# Designing a minibinder against an Ancylobacter CsbD family protein

The target was a CsbD family protein from Ancylobacter, possibly just one domain of it. The site was a largely helical surface mixing aromatic and aliphatic side chains with a few charged ones.

Target sequence: MATEQFQANFRIVSGVAKEFWGRIAGDGLLAASGRVEQLAGEAALACVRARVRSVPRDLPPTGA

Starting binder, 81 residues in four helices: SLRRLGARAFRKMMRLLREGRKSFAEIAIEVGEELLREIPPSRRANREAIEEMIRLARSGSSPEEIFIKAAEFLEYKRLNA

Predicted complex (target, then binder):
Amino acid sequence: MATEQFQANFRIVSGVAKEFWGRIAGDGLLAASGRVEQLAGEAALACVRARVRSVPRDLPPTGA
Amino acid sequence: SLRRLGARAFRKMMRLLREGRKSFAEIAIEVGEELLREIPPSRRANREAIEEMIRLARSGSSPEEIFIKAAEFLEYKRLNA
């Protein structure tokens, strides 16, 4: 839990920094890579938080 | 070239973070000061954004705020250049 959350936050911060350094250097690929890492870290954090705040599984699936 | 400086700055920051001997703020300052020595003075917006990043790091801003606010500052300076 804490390790997964730390890793997700580290990935967000490193992604933001990578984007910044890419924008400084005029390196669109580096900046885009940083943005991708940022989004991936945010998604990972969301997954960690969803597991911690689990919703009960008594809700029916939404199928046709 | 300037592109090489960006990639190198990021790699140095990640190396120092992995070493675990310096705070994020200290690393941002060290990397930023290295870049200021190498970026041409004619690149005022770039240099001013790095200086703002260093200022934020010294003021105790969170790691995420340091880079987000510095990036916003860079955009502002480029729009007003």
């Amino acid at each position: 839990m804490a390790t997964e959350q730390f890793q997700a936050n580290f990935r967000i911060v490193s992604g933001v920094a990578k984007e910044f350094w890419g924008r400084i250097a005029g390196d669109g690929l580096l900046a885009a890579s940083g943005r991708v890492e940022q989004l991936a870290g945010e998604a990972a954090l969301a997954c960690v938080r969803a597991r911690v705040r689990s919703v009960p599984r008594d809700l029916p699936p939404t199928g046709a | 070239s300037l592109r090489r400086l960006g990639a190198r700055a990021f790699r140095k920051m990640m190396r120092l973070l992995r070493e675990g001997r310096k705070s994020f703020a200290e690393i941002a300052i060290e990397v930023g000061e290295e870049l200021l020595r190498e970026i041409p003075p004619s690149r005022r917006a770039n240099r001013e954004a790095i200086e703002e990043m260093i200022r934020l790091a010294r003021s105790g801003s969170s790691p995420e705020e340091i880079f987000i606010k510095a990036a916003e500052f860079l955009e502002y300076k480029r729009l007003n250049a």

The structures and the changes in binding described here all came from computation, not measurement. Each trial edited the parent, meaning the best binder up to that point.

## Trial 1: Phe24→Val and Ala70→Trp

Binder Phe24, in helix 2, lay against target Val13, and Ala70, in helix 4, against target Phe20. With Val and Trp in their places, the variant scored far below the parent. No reliable pose emerged. Valine may have left a gap, or tryptophan may have crowded a space suited to a small residue.

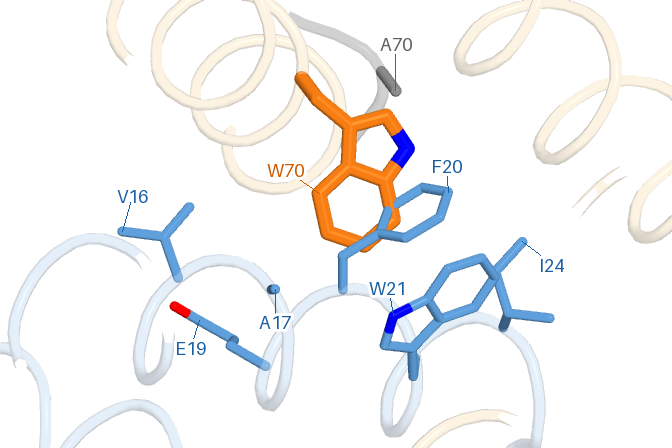
Ala70→Trp overlaid on the parent's pose near target Phe20 and Trp21, with the old side chain gray, the new one orange and target residues blue. Each close-up shows one of several predicted models, with close polar atoms joined by dashes; the text counts only contacts that most of the models share.

## Trial 2: Asn46→Trp and Phe67→Asn

Asn46, in helix 3, hydrogen-bonded to the backbone of target Ile24, while Phe67, in helix 4, nestled among target Val16, Ala17, Phe20 and Trp21. Predicted binding was greatly reduced, and the binder's placement became uncertain. A polar amide probably suited that greasy patch poorly, though Trp46 may share the blame.

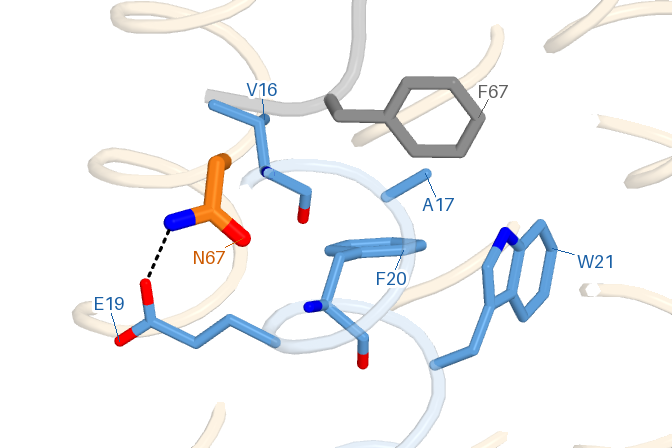
Phe67→Asn beside target Val16, Ala17, Phe20 and Trp21.

## Trial 3: Phe10→Leu

The binder's Phe10, in helix 1, rested on target Lys18 and Trp21. The leucine variant ranked worse and had no dependable pose. Leucine is also hydrophobic, so the loss suggested that the ring's size or flat face mattered.

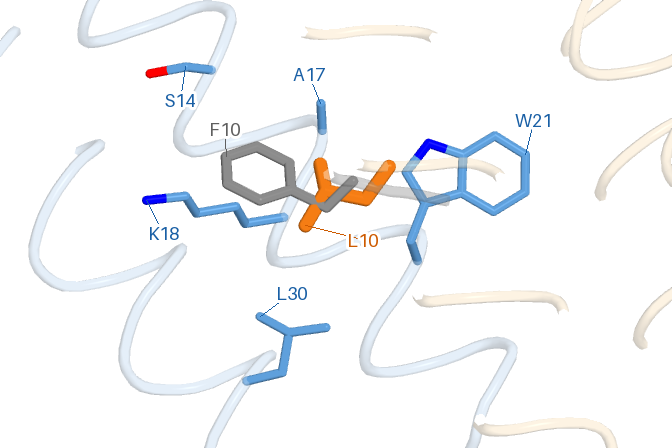
Binder Phe10→Leu near target Lys18 and Trp21.

## Trial 4: Ile68→Pro and Ala70→Ser

In helix 4, Ile68 touched target Val16 and Ala70 touched target Phe20. Predicted binding was essentially unchanged, and the parent was kept. Ser70 still met Phe20, whereas Pro68 made no consistent contact. Proline usually disturbs a helix, but new contacts from binder Met13 and Ile50 to target Trp21 may have offset the losses.

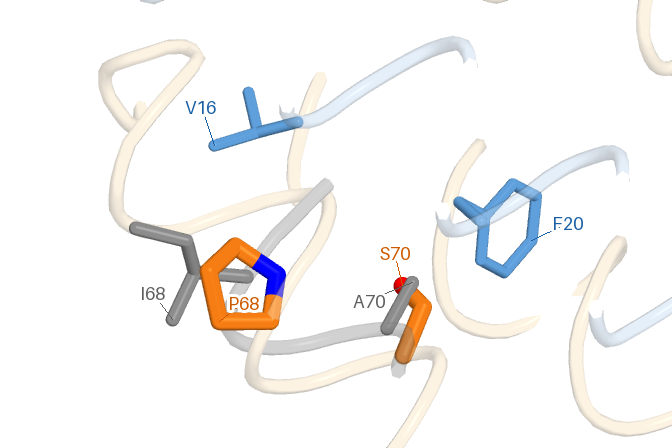
Ala70→Ser and Ile68→Pro with target Val16 and Phe20.

## Trial 5: Phe67→Lys and Glu75→Met

Phe67 covered the patch around target Phe20 and Trp21, and Glu75, farther along helix 4, formed a salt bridge with target Arg23. The double edit underperformed badly in silico, yielding no trustworthy pose. Burying a charge and removing an ion pair could each have been costly.

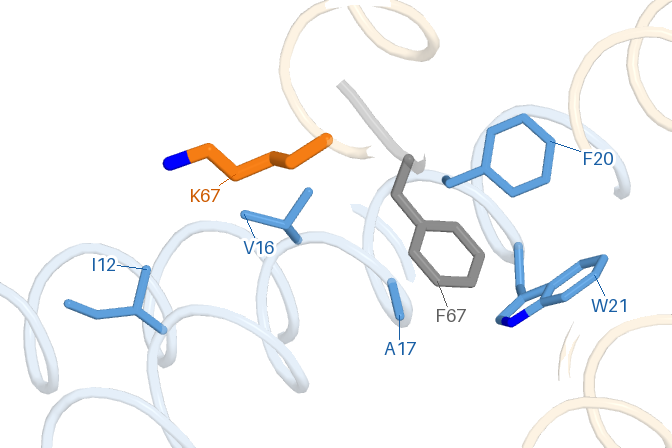
Phe67→Lys overlaid on the parent's pose among target Val16, Ala17, Phe20 and Trp21.

## Trial 6: Ala9→Leu and Leu74→Val

Ala9, in helix 1, sat against target Trp21, and Leu74, in helix 4, against target Arg23 and Ile24. This pair was predicted to weaken binding. The pose was unresolved, but Leu9 may have been too bulky, or Val74 too short.

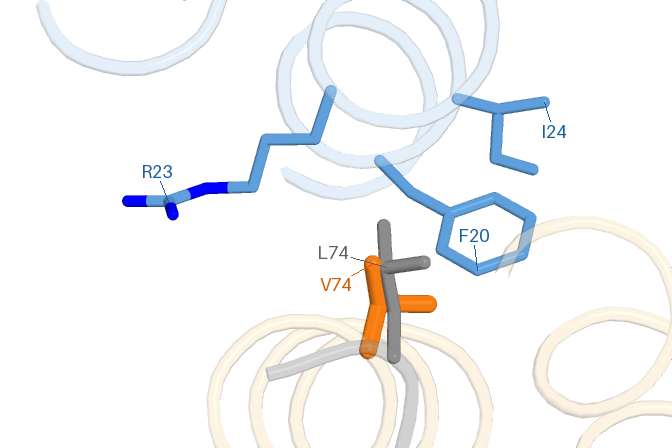
Leu74→Val near target Phe20, Arg23 and Ile24.

## Trial 7: Phe10→Tyr and Glu64→Tyr

Binder Phe10 lay on target Lys18 and Trp21, while Glu64, in helix 4, only grazed target Ile12, Val13 and Val16. The variant scored far above the parent and replaced it.

Tyr10 kept the old ring's partners, and Tyr64 settled onto target Ile12 and Val16. Binder Phe24 also reached target Phe10 and Ser14. Trading a carboxylate for a ring beside aliphatic residues plausibly helped, although neither edit was tested alone.

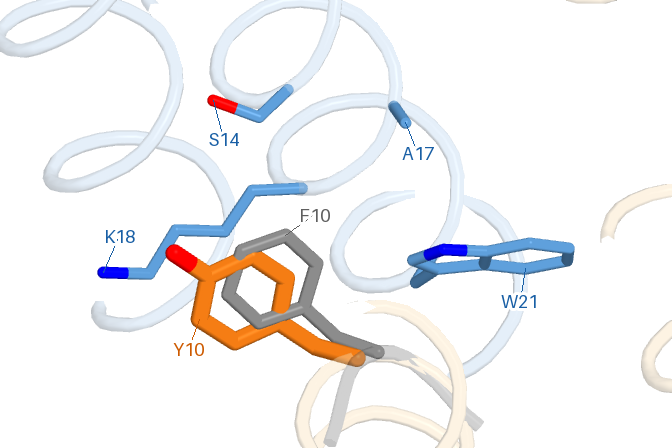
Binder Phe10→Tyr beside target Lys18 and Trp21.

## Trial 8: Phe67→Leu

In the new parent, Phe67 contacted target Val13, Val16, Ala17 and Trp21. Leucine ranked far worse. It kept Val16 and Ala17 and picked up Phe20, but lost Val13 and Trp21. Hydrophobicity alone seemed insufficient, perhaps because only the ring spanned the patch.

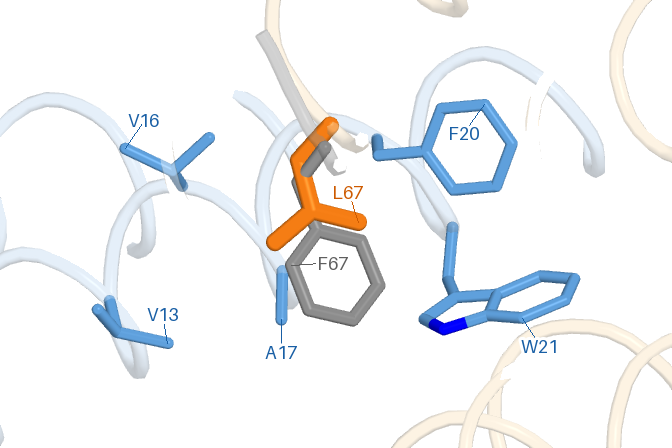
Phe67→Leu among target Val13, Val16, Ala17, Phe20 and Trp21.

## Trial 9: Met13→Val

Binder Met13, in helix 1, lay across target Ser14 and Ala17. With valine, predicted binding fell sharply and no convincing pose remained. A short, branched side chain probably could not reach where flexible methionine had, and valine is also less comfortable in helices.

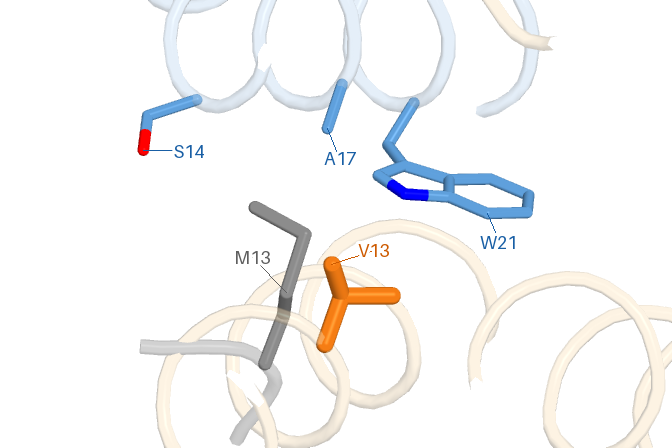
Met13→Val near target Ser14, Ala17 and Trp21.

## Trial 10: Tyr10→Met and Pro63→Trp

Tyr10 touched target Lys18 and Trp21, and Pro63, early in helix 4, touched target Val13. The variant scored far below the parent. Yet both new residues touched more, with Met10 adding target Ser14 and Ala17, and Trp63 adding Ile12 and Val16. Binder Met13 lost its hold on Ser14 and Ala17, so the wider coverage may have come with a poorer fit.

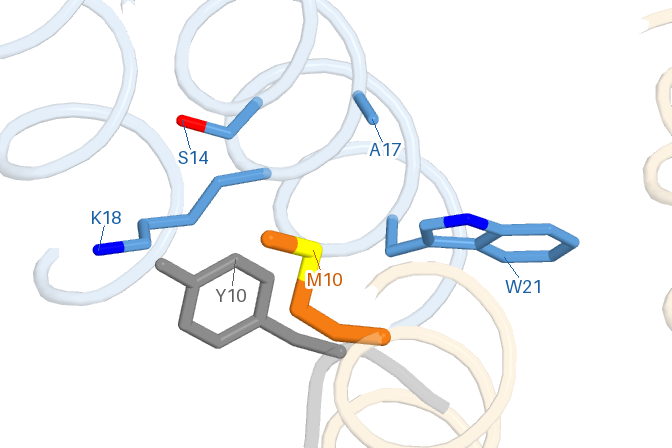
Tyr10→Met beside target Ser14, Ala17, Lys18 and Trp21.

## Trial 11: Leu2→Ile

Leu2, at the start of helix 1, leaned on target Ala25. Isoleucine outperformed it in silico and was carried forward. Ile2 merely brushed target Ile24 and Ala25, so the contacts did not explain the gain.

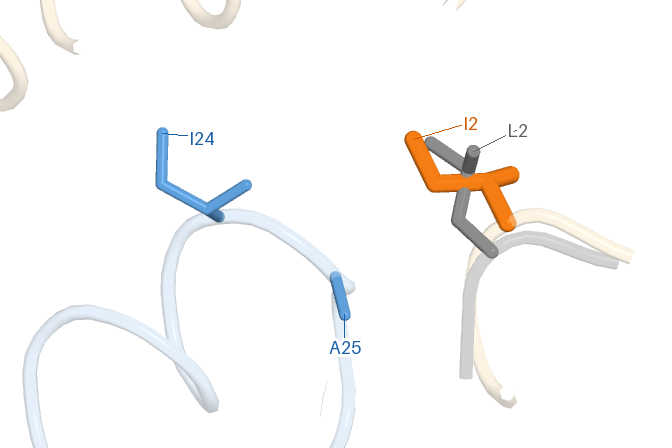
Leu2→Ile near target Ile24 and Ala25.

## Trial 12: Tyr10→Trp and Phe24→Tyr

Tyr10 rested on target Lys18 and Trp21, and binder Phe24 on target Phe10, Val13 and Ser14. Enlarging both reduced predicted binding. Trp10 added a contact with target Ser14, and Tyr24 hydrogen-bonded to it, but binder Met13 lost that same partner. The larger groups may have crowded the area.

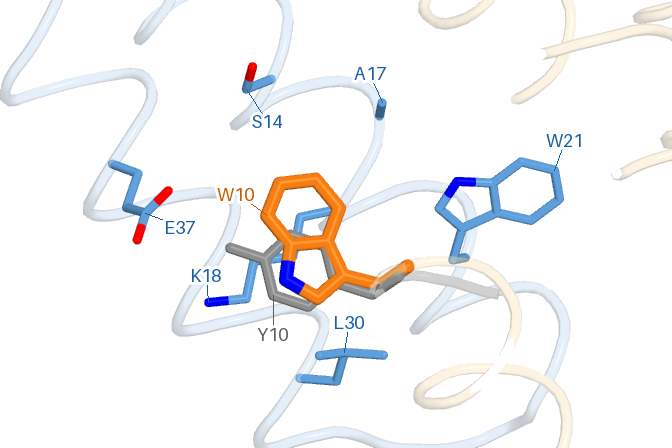
Tyr10→Trp with target Ser14, Lys18 and Trp21.

## Trial 13: Ala49→Met and Tyr64→Asn

Ala49, in helix 3, touched target Phe20, while Tyr64 covered target Ile12 and Val16. The variant ranked far worse and could not be placed reliably. Asparagine likely gave up the ring's nonpolar packing, and methionine may have overfilled the space by Phe20.

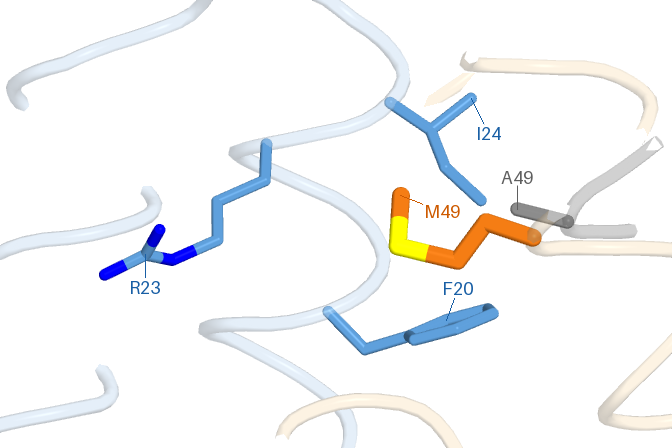
Ala49→Met near target Phe20, Arg23 and Ile24.

## Trial 14: Tyr10→Leu

Tyr10, lying on target Lys18 and Trp21, was this time changed alone. Leucine was predicted to weaken binding greatly, with no settled pose. As in trial 3, it appeared to be a poor substitute for a ring here.

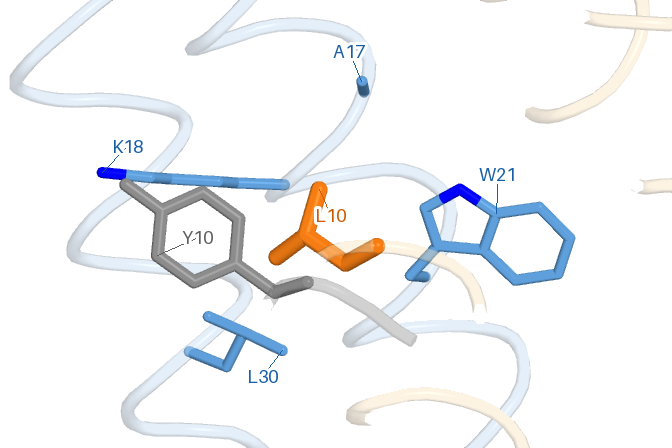
Tyr10→Leu beside target Ala17, Lys18 and Trp21.

## Trial 15: Tyr64→Arg and Glu75→Tyr

Tyr64 lay over target Ile12 and Val16, and Glu75 paired with target Arg23. The variant scored far below the parent. Arg64 kept Ile12 and formed a salt bridge with target Glu42, but lost Val16, while Tyr75 found no lasting partner. The new ion pair apparently could not repay the lost packing and the old salt bridge.

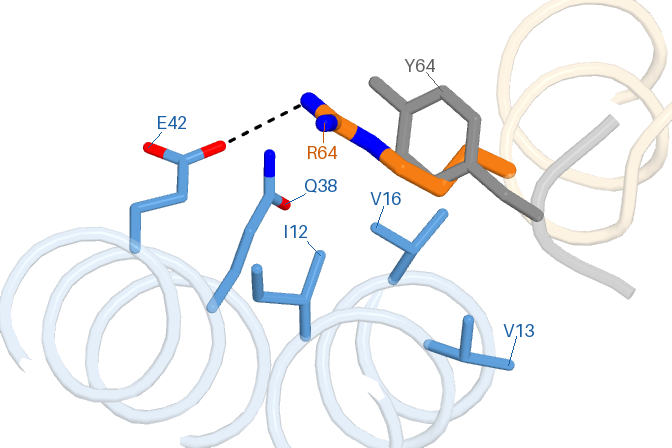
Tyr64→Arg with target Ile12, Val16 and Glu42.

## Trial 16: Ala7→Met and Asn46→Glu

Ala7, in helix 1, scarcely reached target Leu30, and Asn46 hydrogen-bonded to the backbone of target Ile24. Predicted binding improved, and the variant became the parent.

Met7 now pressed against Leu30, and Glu46 lay against Ile24 without the hydrogen bond. Binder Phe67 regained target Phe20, though Tyr10 slipped off target Trp21. Methionine's longer nonpolar reach was a plausible source of the gain, but the edits were not separated.

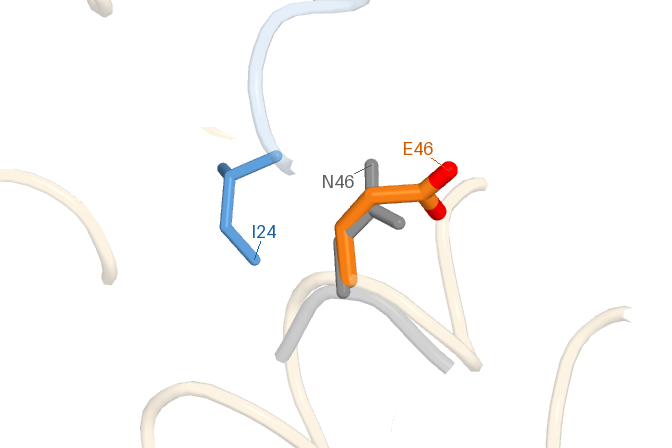
Asn46→Glu beside target Ile24.

## Trial 17: Tyr10→Lys and Phe67→Ser

Tyr10 now touched target Lys18, and Phe67 met target Val16, Ala17, Phe20 and Trp21. Replacing both underperformed severely in silico and left no credible pose. Lys10 may have been repelled by Lys18, and Ser67 probably left the hydrophobic patch uncovered.

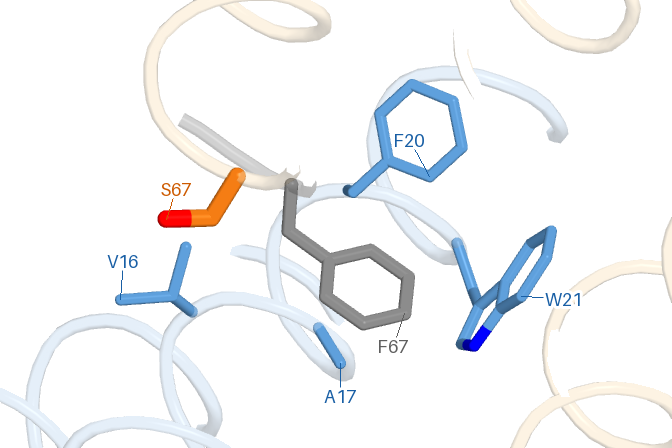
Phe67→Ser overlaid on the parent's pose near target Val16, Ala17, Phe20 and Trp21.

## Trial 18: Arg78→Tyr

Arg78, late in helix 4, hydrogen-bonded to the backbone of target Arg23. Tyrosine ranked about level with it, so the parent stayed. Tyr78 only skimmed Arg23, suggesting that this peripheral bond contributed little or was offset by small gains elsewhere.

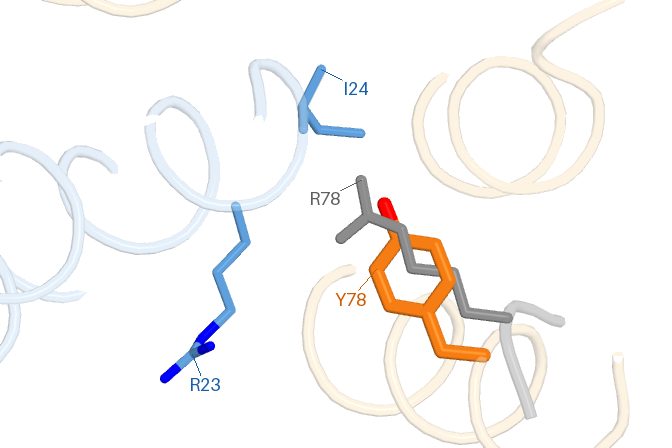
Arg78→Tyr near target Arg23 and Ile24.

## Trial 19: Tyr10→Ser

Tyr10 lay along target Lys18. With serine, predicted binding was greatly reduced. Ser10 touched target Trp21 instead, while binder Arg3, Met7 and Met14 lost target Asp27, Leu30 and Phe10, respectively. The ring may have helped seat helix 1 as a whole.

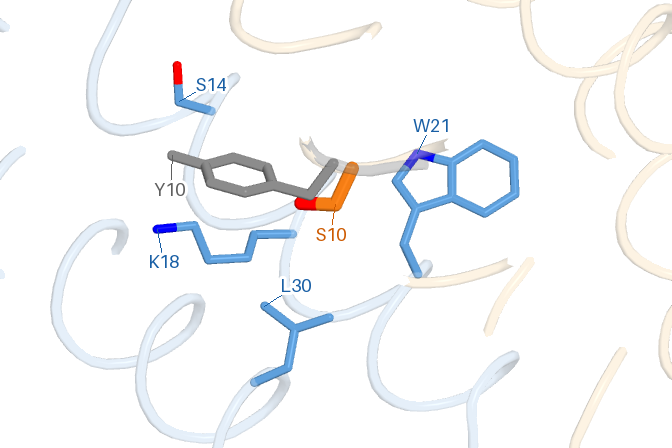
Tyr10→Ser with target Ser14, Lys18, Trp21 and Leu30.

## The resulting design

The best design came from trial 16 and carried Leu2→Ile, Ala7→Met, Phe10→Tyr, Asn46→Glu and Glu64→Tyr. It ranked far better than the start, and its interface was predicted with confidence.

Final sequence: SIRRLGMRAYRKMMRLLREGRKSFAEIAIEVGEELLREIPPSRRAEREAIEEMIRLARSGSSPYEIFIKAAEFLEYKRLNA

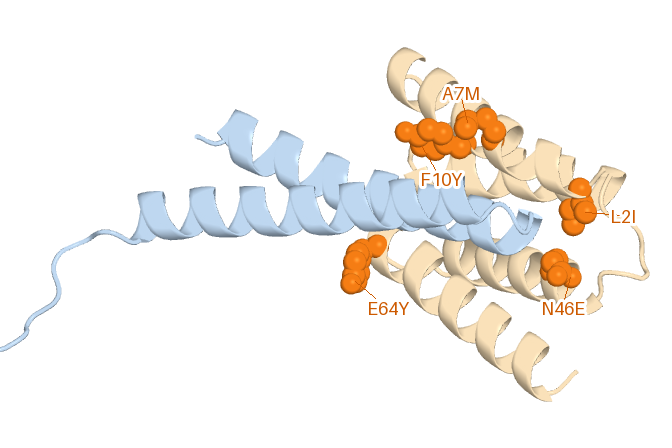
The final complex, with the target pale blue, the binder pale orange and side chains that differ from the start as orange spheres.

## What this target wants from a binder

The predictions favored close nonpolar packing along the target helix from Phe10 to Ile24. Single edits gave the clearest support to Phe at binder position 67, against target Val16, Ala17, Phe20 and Trp21; to Tyr or Phe at position 10, beside target Lys18; and to Met over Val at position 13, against target Ala17. Ile was preferred to Leu at position 2, for unclear reasons.

Paired edits gave less certain support to Tyr64 over target Ile12 and Val16, Met7 against target Leu30, Phe24 by target Phe10 and Val13, and Leu74 and Glu46 against target Ile24. They also favored keeping the salt bridge from Glu75 to target Arg23, and small residues at binder positions 9, 49 and 70, facing target Trp21 and Phe20. Binder positions 68 and 78 appeared more tolerant.

The predictions argued against replacing the rings at binder positions 10, 64 and 67 with nonaromatic residues, and against adding bulk where the fit was already close. An extra contact, hydrogen bond or salt bridge was no guarantee of better predicted binding when existing packing was lost.